# Reshaping a minibinder against Spiroplasma Prp

A phenylalanine juts from a helix in the middle of this binding site, with small polar residues to one side and charged ones to the other. It belongs to Prp, a ribosomal-processing cysteine protease from an unclassified Spiroplasma. All structures and binding effects here were computed, not measured in a laboratory.

Target sequence: MIVIMVRFQIQRQQNNYYQVIVSGHSGFKAKGQDIVCSAVSAVVFGTLNALDRQCQDSISISVKDDIIIKVLEVQAVNQIVLNTMVYQLQTIAEQYPQNIEIKEI

Starting binder: DEEEERFLDAYYDILYANLRNQARESGVSEEVVEEFLDAYEDELVSTDDGIMLAATAFEILREFRRKLRN

Structure prediction before any mutation:
């Protein structure tokens, strides 16, 4: 069985988030892993939407290849949204450590 | 297969609800939402990766918002 892994690469300085890169694969077709795919997908989609609606002038989002979130200007709102995403992903990763990797760079 | 189709259907419903709400905030009819979403239907159903689905759904929402501003 091939284990599907989604990678979140997080750049922080002095407790501020500056960049998050989402890469890898969370395919629906892997048996027994559709729950992980659904949970991760919902967190990512919800976070991107929240950033675009509330932080569009301070955040740059690219989704052409990997998902790349760049903080153009640190603001309380974009930091809370990103930190919330990280906490949610960490909760999922505690149960599914083979499918999700969260790494600071 | 059957679980994949239910997941895609749920995502489609969530996306539609979001577009409808944004259209309502801007005074745009639901018919505009349906026509806009129809243009992306093939892209959504061909996605077999949860991250790619999230990315595609987000791009659709962002493009719709841009059209509402203009």
């Amino acid at each position: 069985m091939i284990v599907i892994m989604v990678r979140f690469q997080i750049q922080r300085q002095q407790n501020n988030y500056y960049q998050v890169i989402v890469s890898g694969h969370s395919g629906f077709k892997a048996k027994g892993q559709d729950i992980v795919c659904s949970a991760v997908s919902a967190v990512v989609f919800g976070t991107l939407n929240a950033l675009d609606r509330q932080c569009q002038d301070s955040i740059s989002i690219s989704v052409k290849d990997d998902i790349i979130i760049k903080v153009l200007e640190v603001q309380a709102v974009n930091q809370i949204v990103l930190n919330t995403m990280v906490y949610q992903l960490q909760t999922i990763a505690e149960q599914y450590p083979q499918n999700i990797e969260i790494k600071e760079i | 297969d059957e679980e994949e189709e239910r997941f895609l259907d749920a995502y489609y419903d969530i996306l539609y609800a979001n577009l409808r709400n944004q259209a309502r905030e801007s005074g745009v009819s639901e018919e505009v939402v349906e026509e806009f979403l129809d243009a992306y239907e093939d892209e959504l159903v061909s996605t077999d990766d949860g991250i790619m689905l999230a990315a595609t759904a987000f791009e659709i929402l962002r493009e719709f918002r841009r059209k509402l501003r203009n």

That phenylalanine is target F45, and the 70-residue binder approached it with helices 1 and 3. Each mutant was made from, and compared with, the best design so far, called the reference.

## F58H

Binder F58, on helix 3, nestled among target F45, L48, N49, D52, I61 and V63. With F58H, predicted affinity fell far below the reference. No reliable bound structure emerged. Histidine is smaller and more polar, and probably suited this largely greasy pocket poorly.

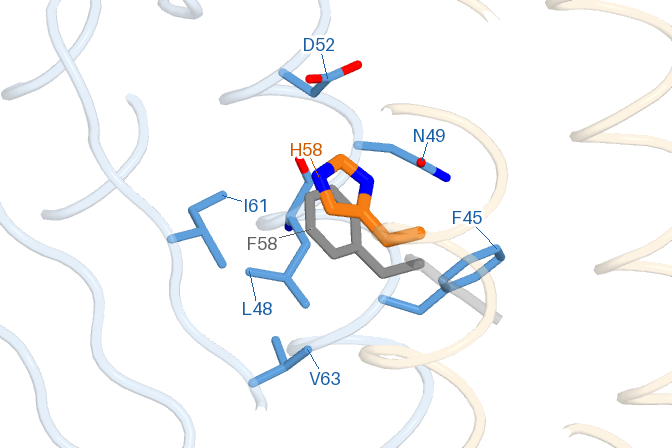
F58H beside target F45, L48, I61 and V63, with the old side chain gray, the new one orange and target residues blue. These views use one predicted model apiece and draw its polar contacts as dashes; some don't hold up in repeat predictions, and the text doesn't count them.

## G50P

Binder G50, at the start of helix 3, hydrogen-bonded through its backbone to target S26 and S41. Once G50P was introduced, the modelled interaction strengthened, and this became the reference. Proline gave up those bonds but rested against target G27, F28 and C37, while binder I51 gained target V40 and S41. The ring may both fill space and stiffen the helix's first turn.

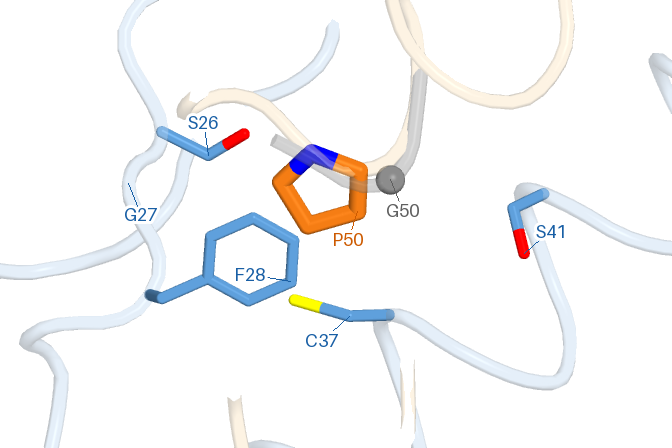
G50P with target S26, G27, F28, C37 and S41.

## E4R

Binder E4, on helix 1, lay against target F28. Put simply, E4R was predicted to make the binder stick more tightly, and it was kept. Arginine touched the same ring, so its own contacts explain little. Elsewhere, binder Y11 gained a hydrogen bond to the target A42 backbone, and binder E25 regained a salt bridge with target R53.

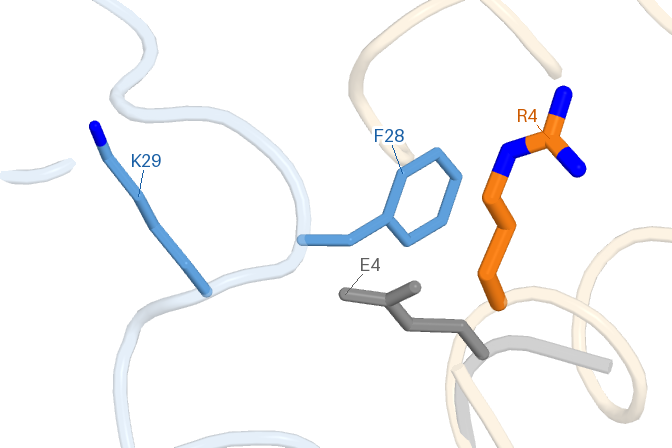
E4R with target F28 and K29.

## E3D + D49P

Binder E3 pressed against like-charged target D34, and D49, in the loop before helix 3, touched target G27. The pair was expected to weaken binding greatly. D3 reached target F28 but stayed near D34, and P49 moved to target G24 and H25. Lingering repulsion or a constrained loop could be responsible; the changes were not tested separately.

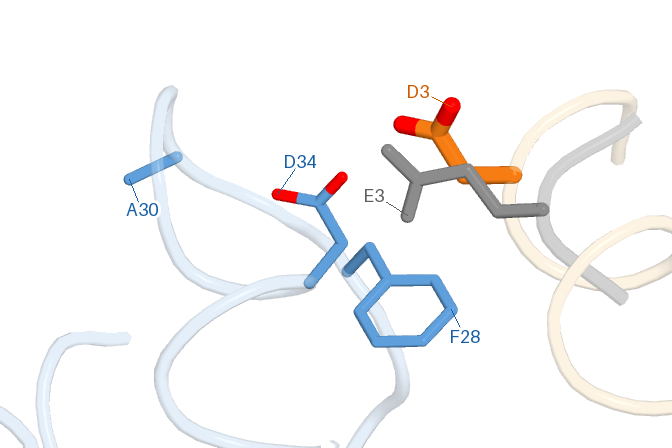
E3D with target F28, A30 and D34.

## L53H

Binder L53, on helix 3, only grazed target F28. The predicted effect of L53H was strongly unfavorable. Histidine made no lasting target contact, and binder F7 lost target D34 and C37. Leucine may have supported the binder's own packing.

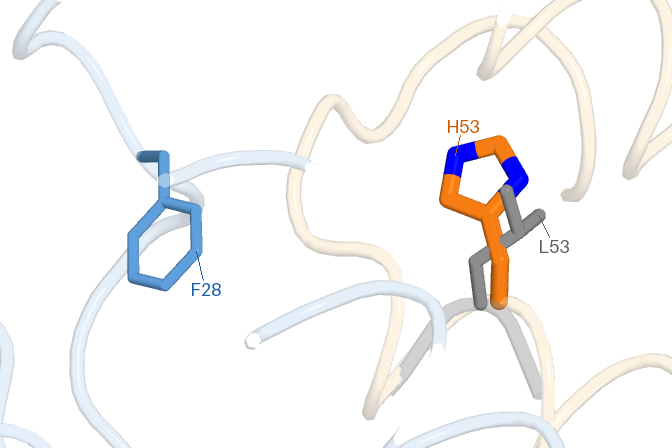
L53H with target F28.

## P50Y

Binder P50 sat against target F28 and C37. With P50Y, computed affinity dropped below the reference. Tyrosine restored backbone bonding to target S26, hydrogen-bonded to D34 and touched more of the site, but binder F7 lost target C37 and Y11 lost its packing against S41. The bulky ring probably crowded helix 1.

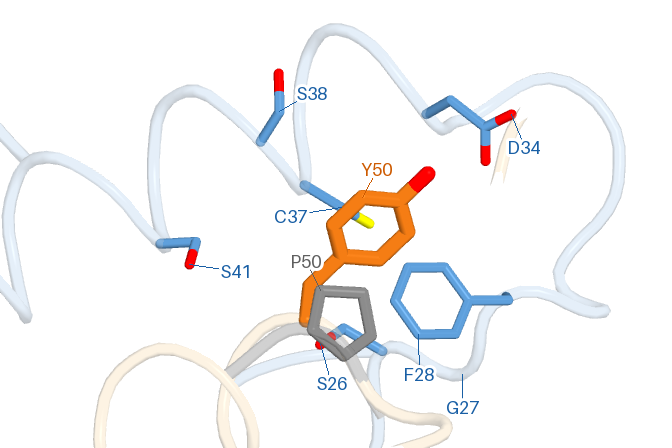
P50Y with target S26, F28, D34, C37 and S38.

## I51W + E59Y

On helix 3, binder I51 touched target V6, V40 and S41, and E59 touched target V63. Once both changes were in, the modelled interaction weakened sharply. Tryptophan spread from target V22 to F45 and I67, tyrosine found no steady partner, and the binder shifted, losing helix 1 contacts with target F28. An oversized W51 is plausible, but neither change was isolated.

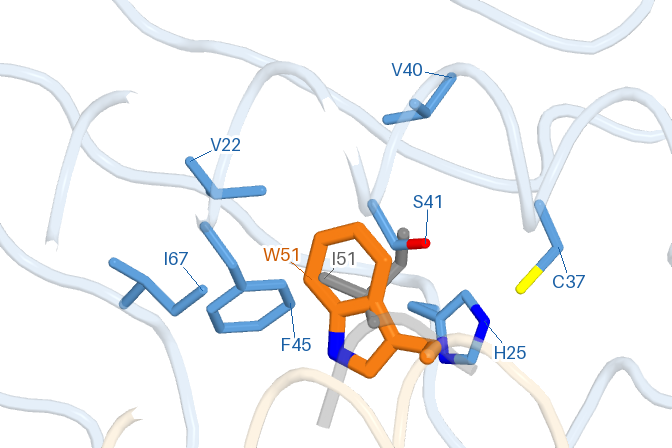
I51W with target V22, H25, V40, S41, F45 and I67.

## A57L + R62N

Binder A57 faced target F45, while R62 lay against target D52 and I61 and hydrogen-bonded to the I61 backbone. Together, the changes were predicted to make the binder stick far less tightly. The complex could not be modelled with confidence. Leucine might crowd F45, or asparagine might be too short for arginine's job.

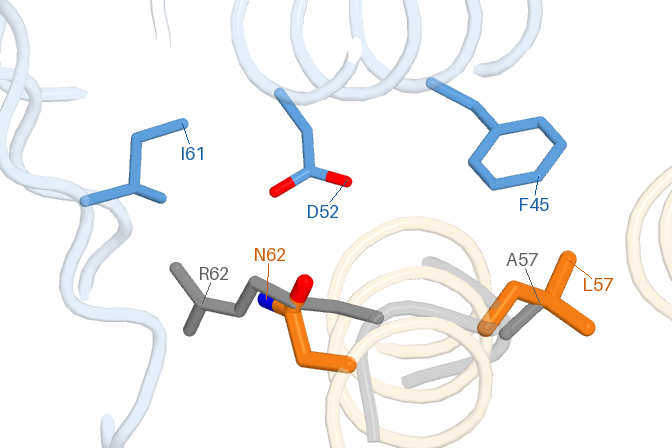
A57L + R62N with target F45, D52 and I61.

## D48Y

Binder loop residue D48 brushed target G27 and F28. D48Y was expected to weaken binding. Tyrosine made only the same glancing contacts, while binder D49 lost target G27 and Y11 lost its bond to target A42. The ring apparently found nothing to fill.

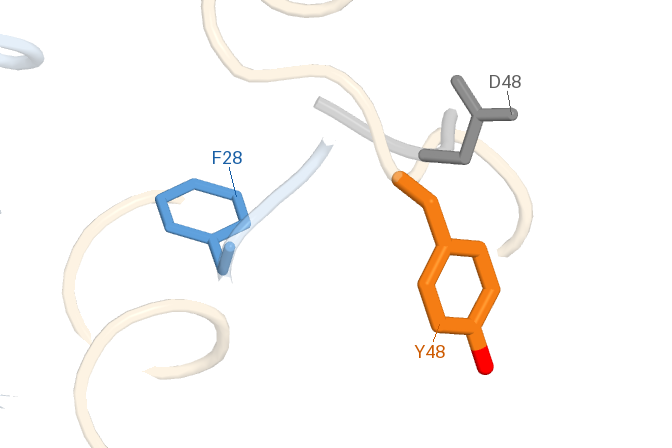
D48Y with target F28.

## A55M

Binder A55, on helix 3, met target V63 and I67. For binding, A55M was computed to be highly unfavorable. Methionine kept the same partners, but binder F7 lost target D34 and C37, and Y11 lost packing against S41. A longer side chain in a snug spot may have levered the binder out of position.

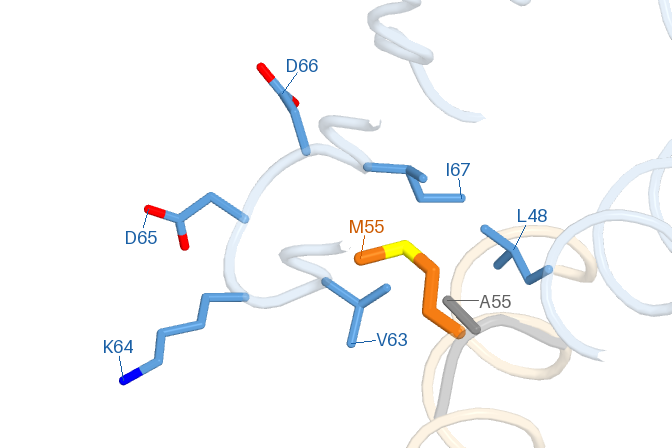
A55M with target L48, V63 and I67.

## R62S

Binder R62 still spanned target D52 and I61. With R62S, predicted affinity decreased relative to the reference. Serine hydrogen-bonded to D52 but lost I61, suggesting that a short polar group replaces only part of arginine's role.

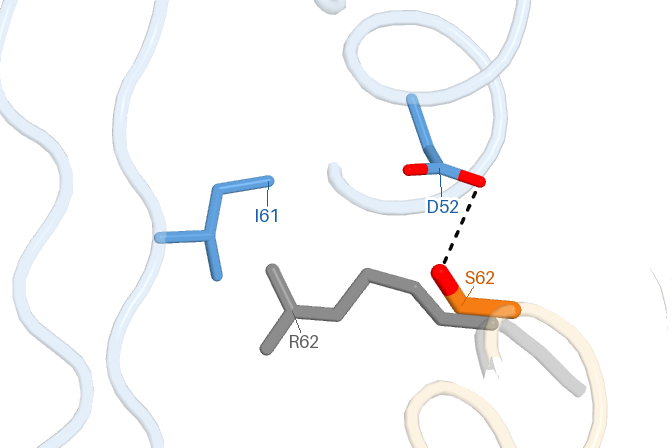
R62S with target D52 and I61.

## R62L

The next mutant replaced the same binder arginine, with its bond to the target I61 backbone. Once R62L was introduced, the computed interaction weakened greatly. Leucine merely leaned on target D52. Unlike serine, it cannot hydrogen-bond to that acid, which may explain the larger loss.

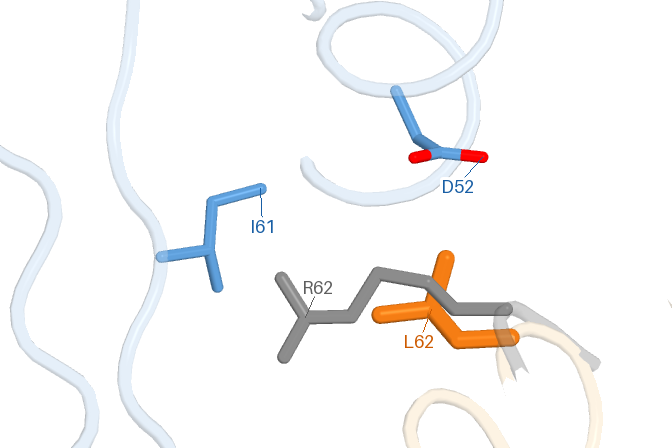
R62L with target D52 and I61.

## I51T

Binder I51 occupied the space by target V6, V40 and S41. Put simply, I51T was predicted to make the binder stick much less tightly. Threonine only skimmed target V6, V22 and I67, probably leaving a hydrophobic hollow underfilled.

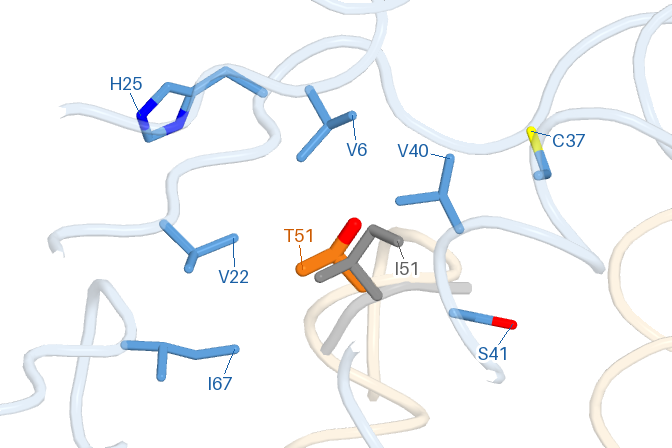
I51T with target V6, V22, V40, S41 and I67.

## P50L + R65E

Binder P50 touched target F28 and C37. Farther along helix 3, R65 hydrogen-bonded to target N49 and formed a salt bridge with D52, close to R53. The pair was expected to weaken binding severely, and no dependable bound structure resulted. Glutamate could repel D52, and leucine lacks proline's rigidity, but their shares cannot be separated.

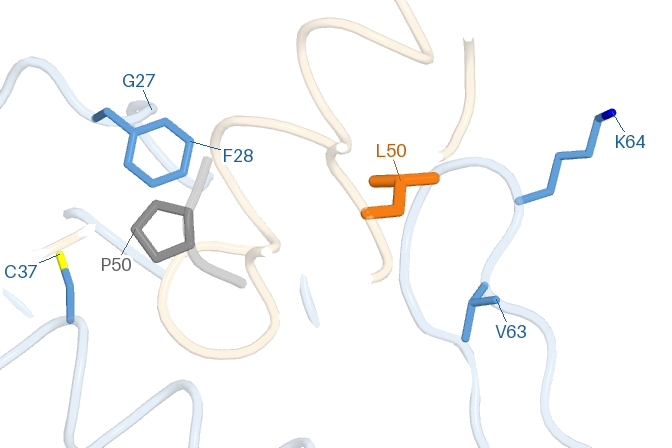
P50L laid onto the earlier design's pose, with target G27, F28 and C37.

## E59K

Binder E59 rested on target V63. The predicted effect of E59K was favorable, making it the new reference. Lysine kept that contact and nothing else changed, so the contacts offer no explanation. Longer-range electrostatics may have contributed.

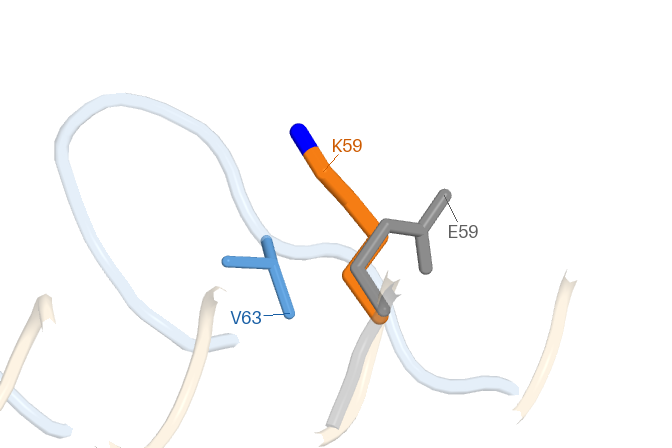
E59K with target V63.

## R4F + Q22D

On helix 1, binder R4 touched target F28, while Q22 had no stable partner. With both changes, predicted affinity rose above the reference, and both were carried forward. F4 settled against target A30, and D22 formed a salt bridge with target R53. Binder E3 gained bonds to the target K31 and G32 backbone, though F7 and P50 lost target F28. The nonpolar contact, the charge pair or both may have helped.

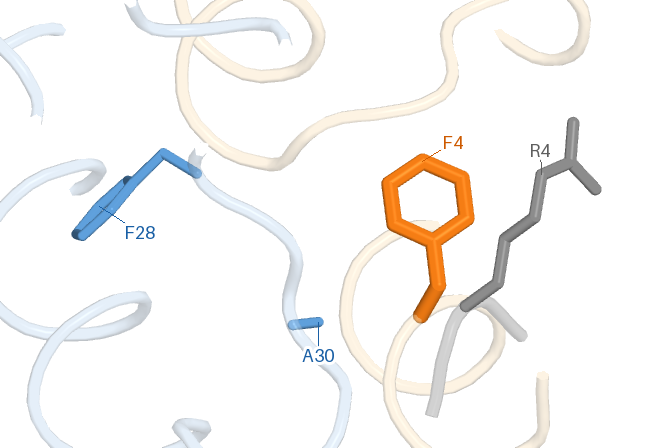
R4F with target F28 and A30.

## F7A + D49Q

Binder F7 covered target A30, D34, C37 and S38, while D49 touched target H25 and S26 and hydrogen-bonded to H25. Once the pair was introduced, the modelled interaction weakened markedly. Alanine made no steady contact, glutamine retained only S26, and binder E3 lost its bonds to the target loop. Losing either the ring or the H25 bond could account for this.

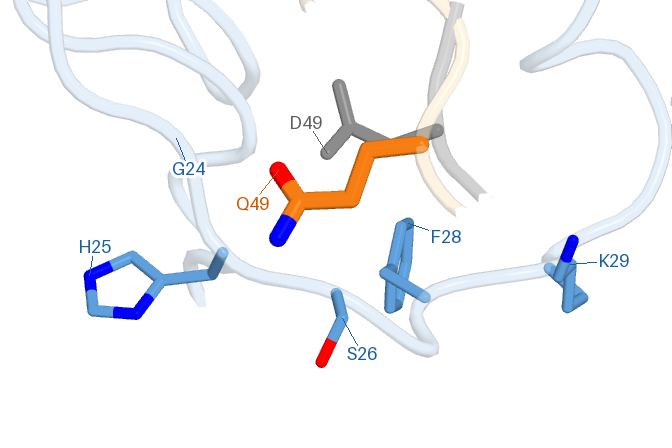
D49Q with target H25, S26, F28 and K29.

## M52E

Binder M52, on helix 3, lay against target H25. Put simply, M52E was predicted to make the binder stick far less tightly. Glutamate held no lasting contact, and binder E3 lost target A30 and K31. A charged group probably could not replace methionine's nonpolar surface.

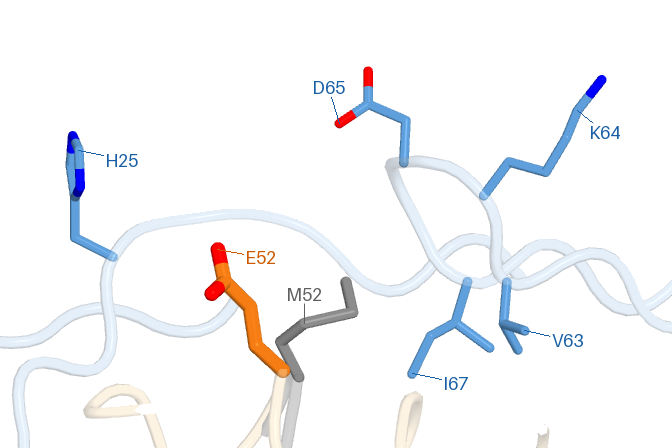
M52E with target H25, V63 and I67.

## The final design

The best design came from the R4F + Q22D mutant and carried E4F + Q22D + G50P + E59K relative to the start. It was predicted to bind far better than the starting binder, with a confidently modelled interface.

Final binder: DEEFERFLDAYYDILYANLRNDARESGVSEEVVEEFLDAYEDELVSTDDPIMLAATAFKILREFRRKLRN

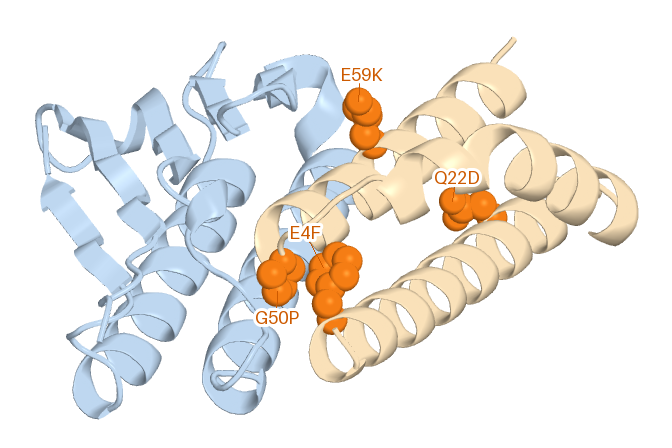
The final complex, with the target pale blue, the binder pale orange and side chains that differ from the start as orange spheres.

## What this target wants

The predictions favor a closely fitted nonpolar core: binder F58 beside target F45 and L48, I51 by V40 and S41, and a small A55 against V63 and I67. Near the start of helix 3, they favor proline at 50 and retaining D48, M52 and L53. Binder F7 and Y11 anchored helix 1 at target C37, S41 and F45, though F7 was changed only in a pair and Y11 never.

At the charged edge, they favor a long hydrogen-bond donor, binder R62, reaching past target D52 to the I61 backbone. Binder R65 paired with target D52, and D22 and E25 with target R53, although their individual worth is untested. Lysine was preferred to glutamate at binder position 59, as was arginine at 4, where phenylalanine later arrived alongside D22.

The predictions argue against polar replacements at binder positions 51, 52, 53 and 58, and against extra bulk at 48, 50 and 55. Added contacts are a poor bargain when they come with a loosened helix 1.